# Designing a minibinder for a putative pre-16S rRNA nuclease

An exposed protein strand asks a binder to satisfy polar backbone groups and small hydroxyl side chains while also covering nonpolar surface. On the putative pre-16S rRNA nuclease of *Colwellia psychrerythraea*, such a strand lies beside a methionine-bearing loop, flanked by helices with both charged and aromatic residues.

Target sequence: MSTKTKSPIGQRTVIGFDFGKKYIGVAVGQEMTGSATPLGSVKATDGIPHWDNLAKYLKEWQPDFIVVGLPLNMDGSEQQLTLDAKKFGNRIHGRFGIQVEFQDERLTTADAKEQLFARGGFKNLKKDNIDAESARLIIESYFEQQYT

Starting binder, a helical protein of 90 residues: MGMTDEEIDALMAGLTLEQAIVKLENVLFEKVKEALGGDEKALREFRREWRPIRMGMEEAAKDGSDRRKIARQFVKEVPRVLAKVLAARQ

Folding the sequences together gives this model.
Amino acid sequence: MSTKTKSPIGQRTVIGFDFGKKYIGVAVGQEMTGSATPLGSVKATDGIPHWDNLAKYLKEWQPDFIVVGLPLNMDGSEQQLTLDAKKFGNRIHGRFGIQVEFQDERLTTADAKEQLFARGGFKNLKKDNIDAESARLIIESYFEQQYT
Amino acid sequence: MGMTDEEIDALMAGLTLEQAIVKLENVLFEKVKEALGGDEKALREFRREWRPIRMGMEEAAKDGSDRRKIARQFVKEVPRVLAKVLAARQ
């Protein structure tokens, strides 16, 4: 993994993860454009990713930081999946030295998902792409929060 | 902010489709940022107007459209959106 070549704020590359115990969605985002692109998913065993597959995304895109979706209960309380997502982010930081931020998934609201579906998003949300599209929404929500 | 077919090909050589889209978009947005002179509000408006166009071009890429054709569309749409954003700020 390359050591820190720090891009200026506003020009950083981020990889976003939609954590799951069996599959982890992957997307890449660019601060400059505000755009996020779904990349795929990584298989996981009880929340432990297949590390070689995850590392390929990090090597290819060399993100400046990581965003992991934080699946809070609607009242803001944590659930077991929330704790597992935090462990996942900590493992990435420990293993690769990349800074990890968490994004409250409640901010990718039903309204944002509804807009995607209304645009004909089902054509883009094939079964095998759902996790990657969720990761895209996490990144887009992160960017939107940073600019409000 | 034109790019020739030769410039597009050189920029995209050896890239996957996802890499090519991201790289071309970044190059064009550098030019947009310059044209807007650091006006962050205008840049935010540009991103808002750009997002649906970007999603449509992503769909076209999945339908097997030639990556050079997609790149030409990016190059064509950026000035159009820029003009729209500038007109709205009168």

All structures and binding effects here come from computation, not measurement. Each mutant is compared with the parent sequence, the best design up to that point. Mutations are always in the binder.

## 1. Arg47 to Lys

How does Arg47 to Lys affect recognition of the target?

Predicted recognition suffers greatly. Arg47 hydrogen-bonds to the backbone of target Met32 and rests against Thr33, whereas the mutant cannot be placed reliably on the target. Lysine keeps the charge, so charge alone seems insufficient at this loop.

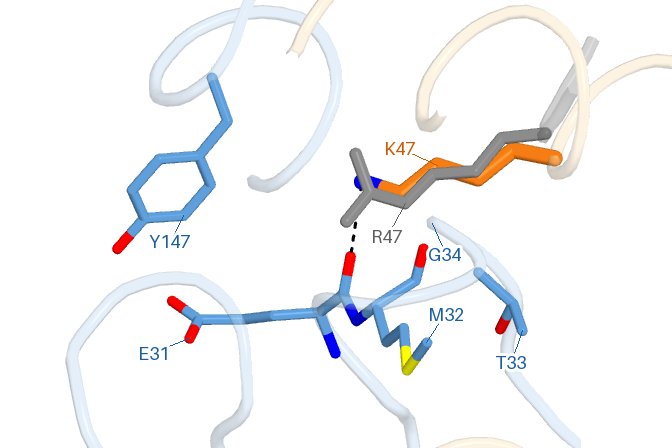
Arg47 to Lys, with the old side chain in gray, the new one in orange and target residues, including Met32 and Thr33, in blue. These views use one predicted model apiece and draw its polar contacts as dashes; a bond that most other predictions lack is treated as absent in the text.

## 2. Glu30 to Asn

What is the expected effect of Glu30 to Asn on binding?

It is expected to diminish binding sharply. Glu30, on binder helix 2, lies against target Met32, and no convincing complex emerges with asparagine. The shorter side chain may offer the methionine too little surface.

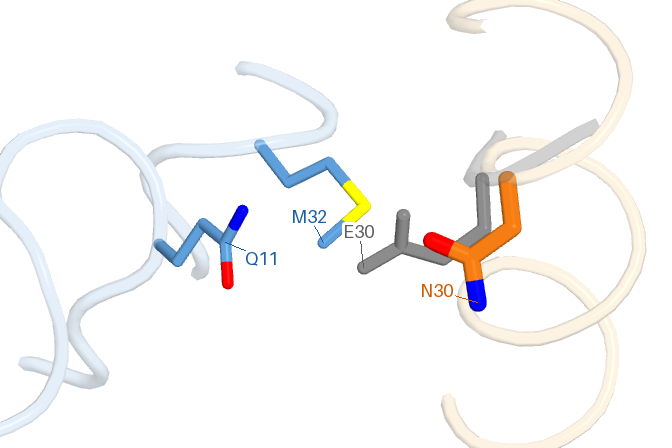
Glu30 to Asn, overlaid on the parent's pose near target Gln11 and Met32.

## 3. Arg54 to Ala

Does Arg54 to Ala hurt binding?

Yes, predicted binding suffers badly. Arg54, on binder helix 3, hydrogen-bonds to Thr37 in the target strand. Alanine's methyl group cannot do that, which may be why the mutant has no well-defined binding position.

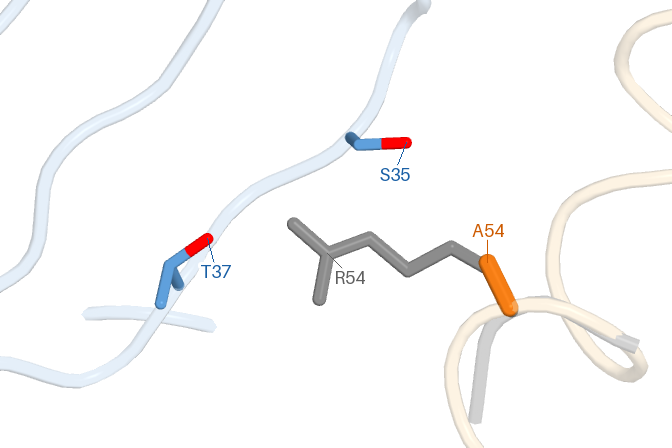
Arg54 to Ala, overlaid on the parent's pose near target Ser35 and Thr37.

## 4. Val22 to Met and Glu59 to Ser

Do Val22 to Met and Glu59 to Ser make a weaker binder?

No, predicted binding is about the same, and the parent sequence stays. Val22 touches target Gln30 and Trp61; methionine also reaches Gly29 and Ser35 through Thr37. Serine gives up the hydrogen bond from Glu59 to target Asn124.

The binder shifts, its Glu18 gaining a salt bridge to target Arg136 and its Gln19 losing a hydrogen bond to target Glu60. Gains and losses may cancel.

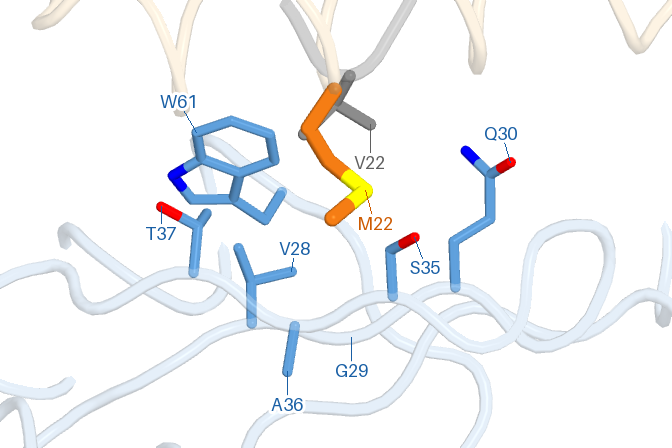
Val22 to Met beside target Gln30, Ser35, Thr37 and Trp61.

## 5. Glu58 to Tyr

What does Glu58 to Tyr do to recognition?

Predicted recognition improves greatly, and this mutant becomes the parent sequence. Glu58 forms a salt bridge with target Arg136 but sits near the like charge of Glu133. Tyrosine instead lies against target Thr37 and Pro38 and hydrogen-bonds to the Pro38 backbone. Relief of repulsion and an aromatic ring against proline probably both help.

Binder Arg51 and Arg54 also gain hydrogen bonds to the backbone of target Gly34 and Ala36, respectively, although binder Glu25 loses its bond to target Ser35.

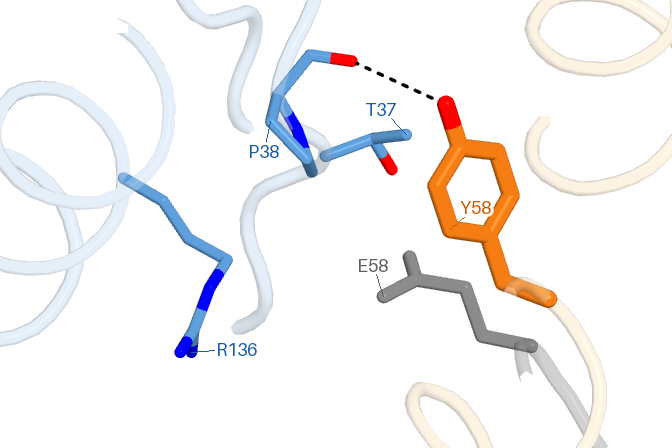
Glu58 to Tyr beside target Thr37, Pro38 and Arg136.

## 6. Glu18 to Leu and Arg51 to Asn

What effect should Glu18 to Leu with Arg51 to Asn have on binding?

The pair is expected to diminish it. Glu18 touches target Thr37 and Leu39, while leucine contacts Trp61 instead. Arg51 bonds to the target's Gly34 backbone and pairs with Glu144, whereas asparagine only grazes Arg136 and Glu140. Binder Arg47 also loses its backbone hydrogen bonds to the target loop. Either mutation could be responsible.

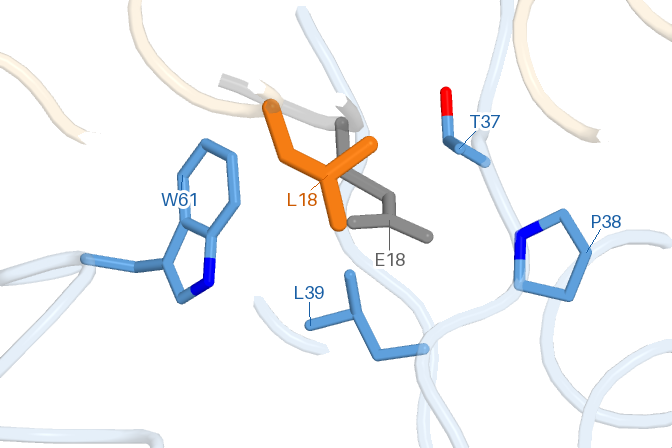
Glu18 to Leu beside target Thr37, Leu39 and Trp61.

## 7. Glu18 to Arg and Glu25 to Asp

Would Glu18 to Arg with Glu25 to Asp harm binding?

Yes, modelled binding suffers severely, leaving no dependable bound arrangement. In the parent sequence, Glu18 meets target Thr37 and Leu39, while Glu25 only brushes Thr33. That makes the charge reversal at position 18 a plausible cause, though it is not tested alone.

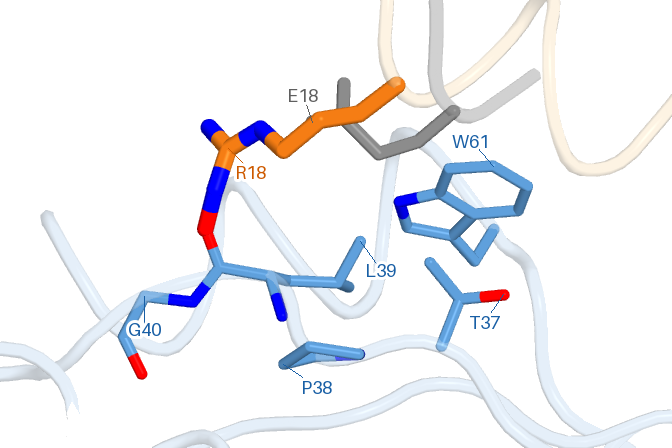
Glu18 to Arg beside target Thr37, Leu39 and Trp61.

## 8. Ala71 to Leu

Does Ala71 to Leu weaken the binder?

Yes, it is predicted to be far weaker, with no reliable placement on the target. Ala71, on binder helix 4, makes no lasting target contact, so the contacts do not explain this. A bulkier residue might disturb the binder's own fold.

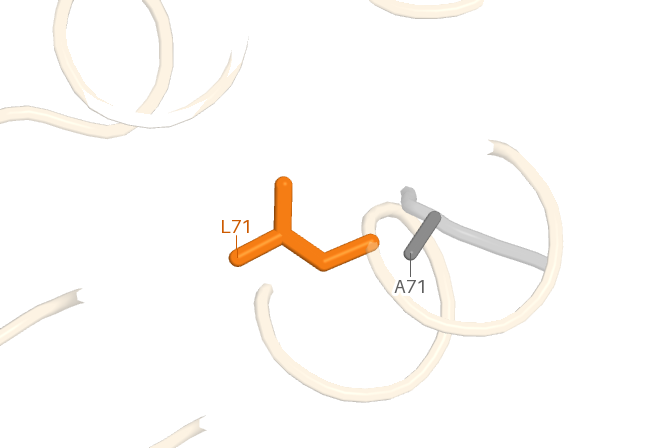
Ala71 to Leu, with no target residue near enough to draw.

## 9. Glu18 to His and Met55 to Glu

How does recognition respond to Glu18 to His with Met55 to Glu?

It suffers greatly in the prediction, and the complex becomes uncertain. Histidine replaces a residue touching target Thr37 and Leu39, and glutamate replaces a methionine lying against target Arg136. Glutamate might pair with that arginine, but the target's nearby Glu133 and Glu140 could repel it. The two mutations' effects cannot be separated.

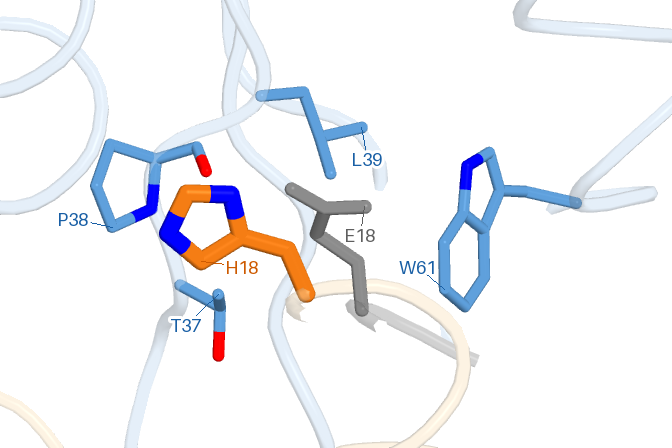
Glu18 to His beside target Thr37, Leu39 and Trp61.

## 10. Glu18 to Leu and Gln19 to Asp

What is expected of Glu18 to Leu combined with Gln19 to Asp?

Binding is expected to fall steeply, and no clear binding mode remains. Glu18 normally contacts the target strand, while Gln19 hydrogen-bonds to target Glu60 and touches Trp61. Aspartate lacks glutamine's donor group and would bring negative charge toward Glu60, plausibly adding to any cost of the leucine.

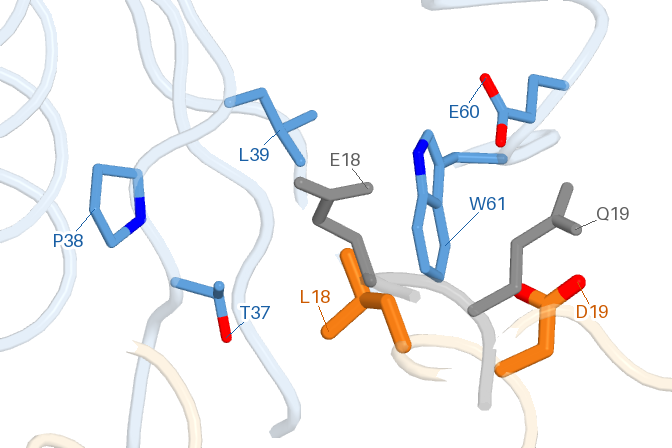
Glu18 to Leu and Gln19 to Asp beside target Thr37, Leu39, Glu60 and Trp61.

## 11. Glu18 to Asn and Phe29 to Lys

Is binding hurt by Glu18 to Asn with Phe29 to Lys?

Yes, computed binding suffers heavily, and the mutant finds no settled position. Phe29 covers target Met32 and Thr33, a job to which charged lysine seems poorly suited. Shortening residue 18 beside target Thr37 and Leu39 may contribute too.

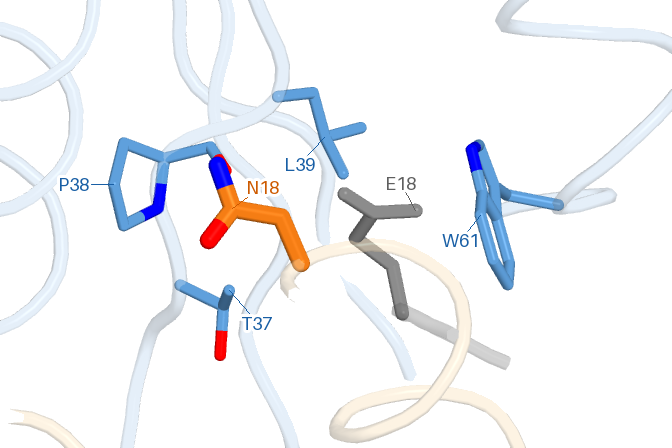
Glu18 to Asn beside target Thr37, Leu39 and Trp61.

## 12. Glu18 to Ala

Does Glu18 to Ala alone make a weaker binder?

Yes, it is predicted to be weaker. Alanine touches target Trp61 in place of Thr37 and Leu39, and a new contact between binder Arg44 and target Tyr147 does not compensate. This single mutation suggests that glutamate's reach to the strand is useful in itself.

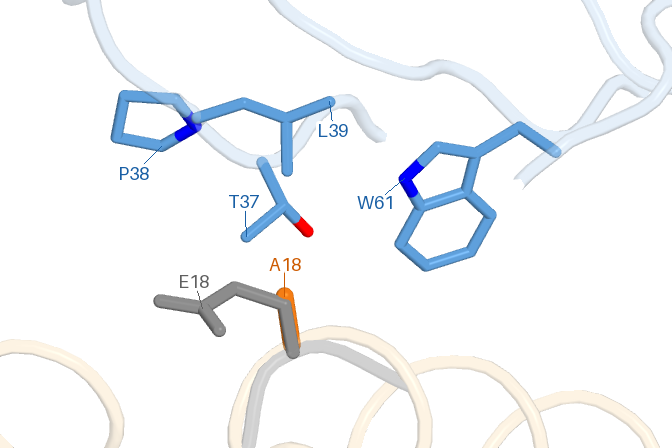
Glu18 to Ala beside target Thr37, Leu39 and Trp61.

## 13. Glu18 to Asn and Arg54 to Met

What happens to recognition with Glu18 to Asn and Arg54 to Met?

Predicted recognition deteriorates sharply, with no trustworthy complex. Arg54 lies against target Ser35 and hydrogen-bonds to the Ala36 backbone and to Thr37. Methionine, like alanine earlier, cannot supply those bonds. Their loss is a likely factor, though Glu18's strand contacts are also at stake.

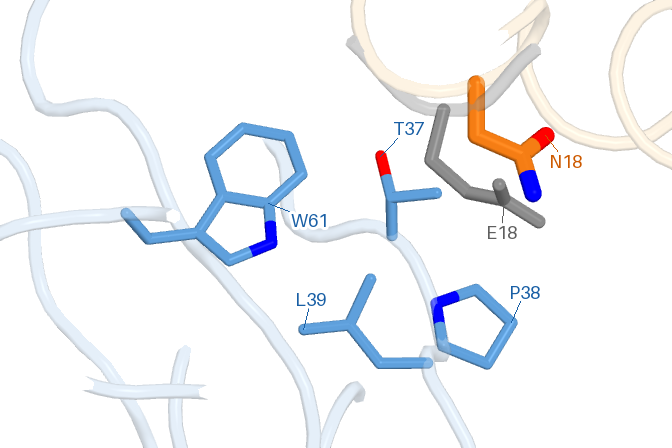
Glu18 to Asn, overlaid on the parent's pose near target Thr37, Leu39 and Trp61.

## 14. Arg47 to Gln and Glu49 to Lys

What is the expected effect of Arg47 to Gln with Glu49 to Lys?

They are expected to enhance binding, and both enter the parent sequence. Glutamine gives up arginine's bond to the backbone of target Glu31, but keeps the one to Met32, still touches Thr33 and Gly34, and adds a hydrogen bond to Tyr147. Set against the earlier lysine, this suggests that hydrogen-bond geometry matters more here than charge.

Binder Arg44 gains contact with target Tyr147, as do binder Arg48 and Arg51 with target Glu144. Residue 49 has no persistent target contact before or after, but its charge reversal could help indirectly, so neither mutation earns sole credit.

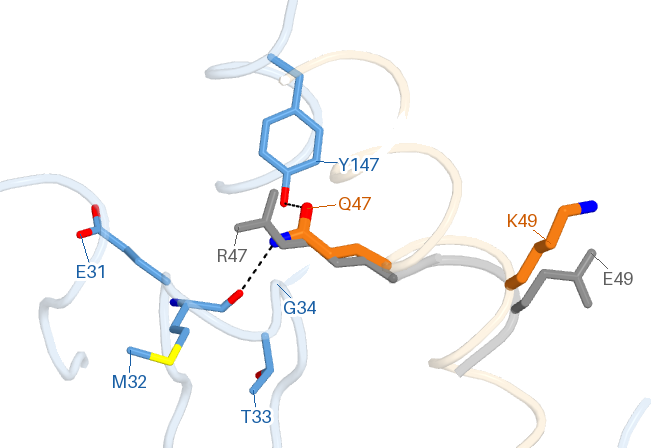
Arg47 to Gln and Glu49 to Lys, shown with target Met32, Thr33, Gly34 and Tyr147.

## 15. Arg51 to Asn

Does Arg51 to Asn on its own hurt binding?

Yes, predicted binding suffers. Asparagine keeps the hydrogen bond to the target's Gly34 backbone and adds one to Ser35, but loses arginine's contact with Glu140 and salt bridge with Glu144. The bond from binder Gln47 to target Tyr147 also disappears. Bonding to the strand apparently cannot replace reaching the acidic helix.

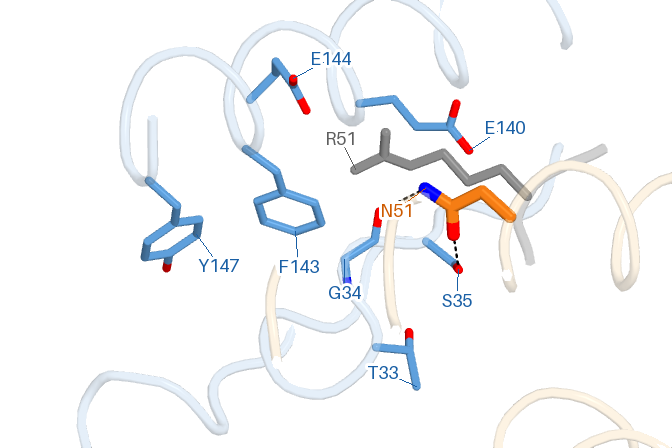
Arg51 to Asn beside target Gly34, Ser35, Glu140 and Glu144.

## 16. Arg51 to Lys and Met55 to Tyr

Is the binder weaker with Arg51 to Lys and Met55 to Tyr?

Yes, it is modelled as far weaker. Met55 nestles against target Pro38, Arg119 and Arg136; tyrosine keeps the Arg136 contact and hydrogen-bonds to Glu140 and the Ala36 backbone. Lysine, however, only skims the target, losing Arg51's bonds to Gly34 and Glu144. It may lack the necessary reach and shape, or tyrosine may crowd it out.

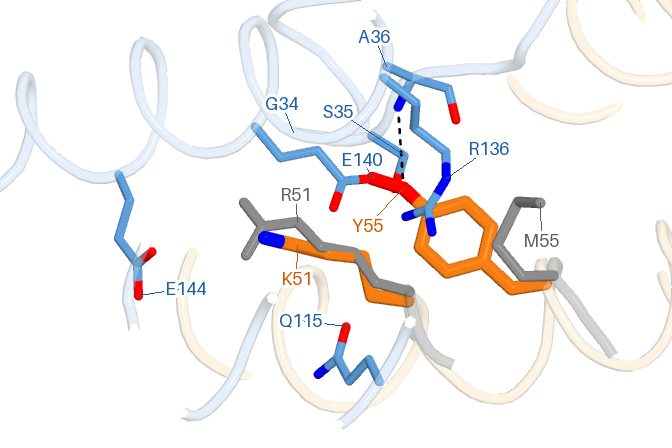
Arg51 to Lys and Met55 to Tyr beside target Gly34, Ala36, Arg136, Glu140 and Glu144.

## 17. Arg51 to Ala

How does Arg51 to Ala affect recognition?

Predicted recognition suffers greatly. Alanine scarcely reaches target Ser35 and loses arginine's links to Gly34, Glu140 and Glu144. Binder Gln47 also loses its bond to target Tyr147, and binder Arg48 its packing against target Glu144. Asparagine's smaller penalty suggests that both the hydrogen bonding near Gly34 and the contact with the acidic helix count.

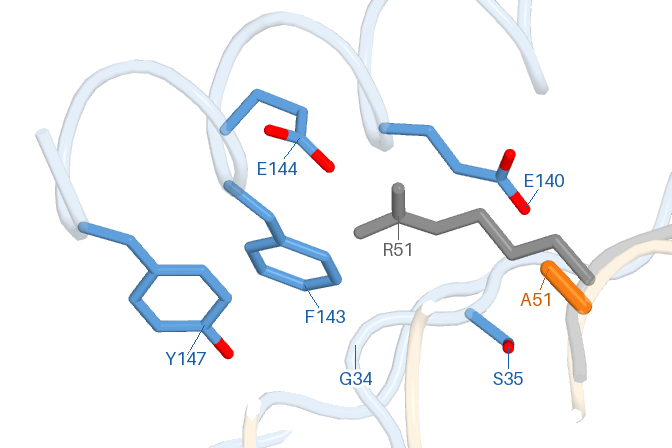
Arg51 to Ala beside target Gly34, Ser35, Glu140 and Glu144.

## What the target asks of a binder

The best design is mutant 14, carrying Arg47 to Gln, Glu49 to Lys and Glu58 to Tyr. It is predicted to bind far better than the starting binder, with a confidently modelled interface.

Final sequence: MGMTDEEIDALMAGLTLEQAIVKLENVLFEKVKEALGGDEKALREFQRKWRPIRMGMYEAAKDGSDRRKIARQFVKEVPRVLAKVLAARQ

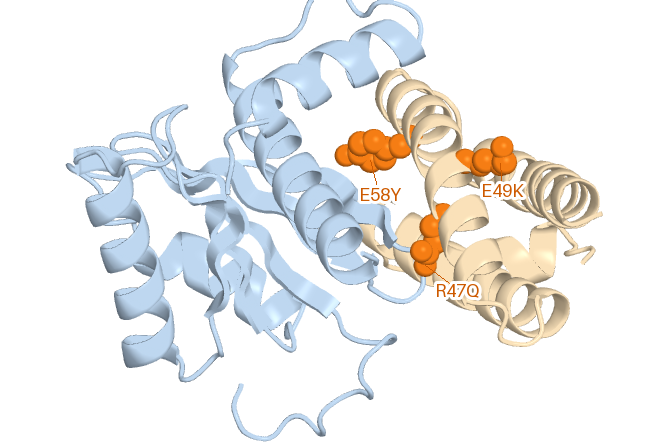
The final complex, with the target in pale blue, the binder in pale orange and side chains that differ from the start as orange spheres.

On binder helix 3, the predictions favor side chains that hydrogen-bond to the target's backbone. Tyr58 does so while covering target Pro38, Arg54 holds the target strand at Ala36 and Thr37, and Arg51 spans from target Gly34 to Glu144. Gln47, favored in company with Lys49, joins the target's Met32 loop to Tyr147.

On binder helix 2, they favor keeping the long glutamates at positions 18 and 30, against the target strand and Met32 respectively. With less certainty, because these positions change only in paired mutations, they also favor a hydrogen-bond donor at 19, an aromatic ring at 29 and, back on helix 3, a flexible nonpolar residue at 55.

The predictions argue against shortening binder Arg51 or Arg54, assuming that lysine can replace arginine, leaving an acid at 58 near target Glu133, or adding bulk at 71, away from the interface.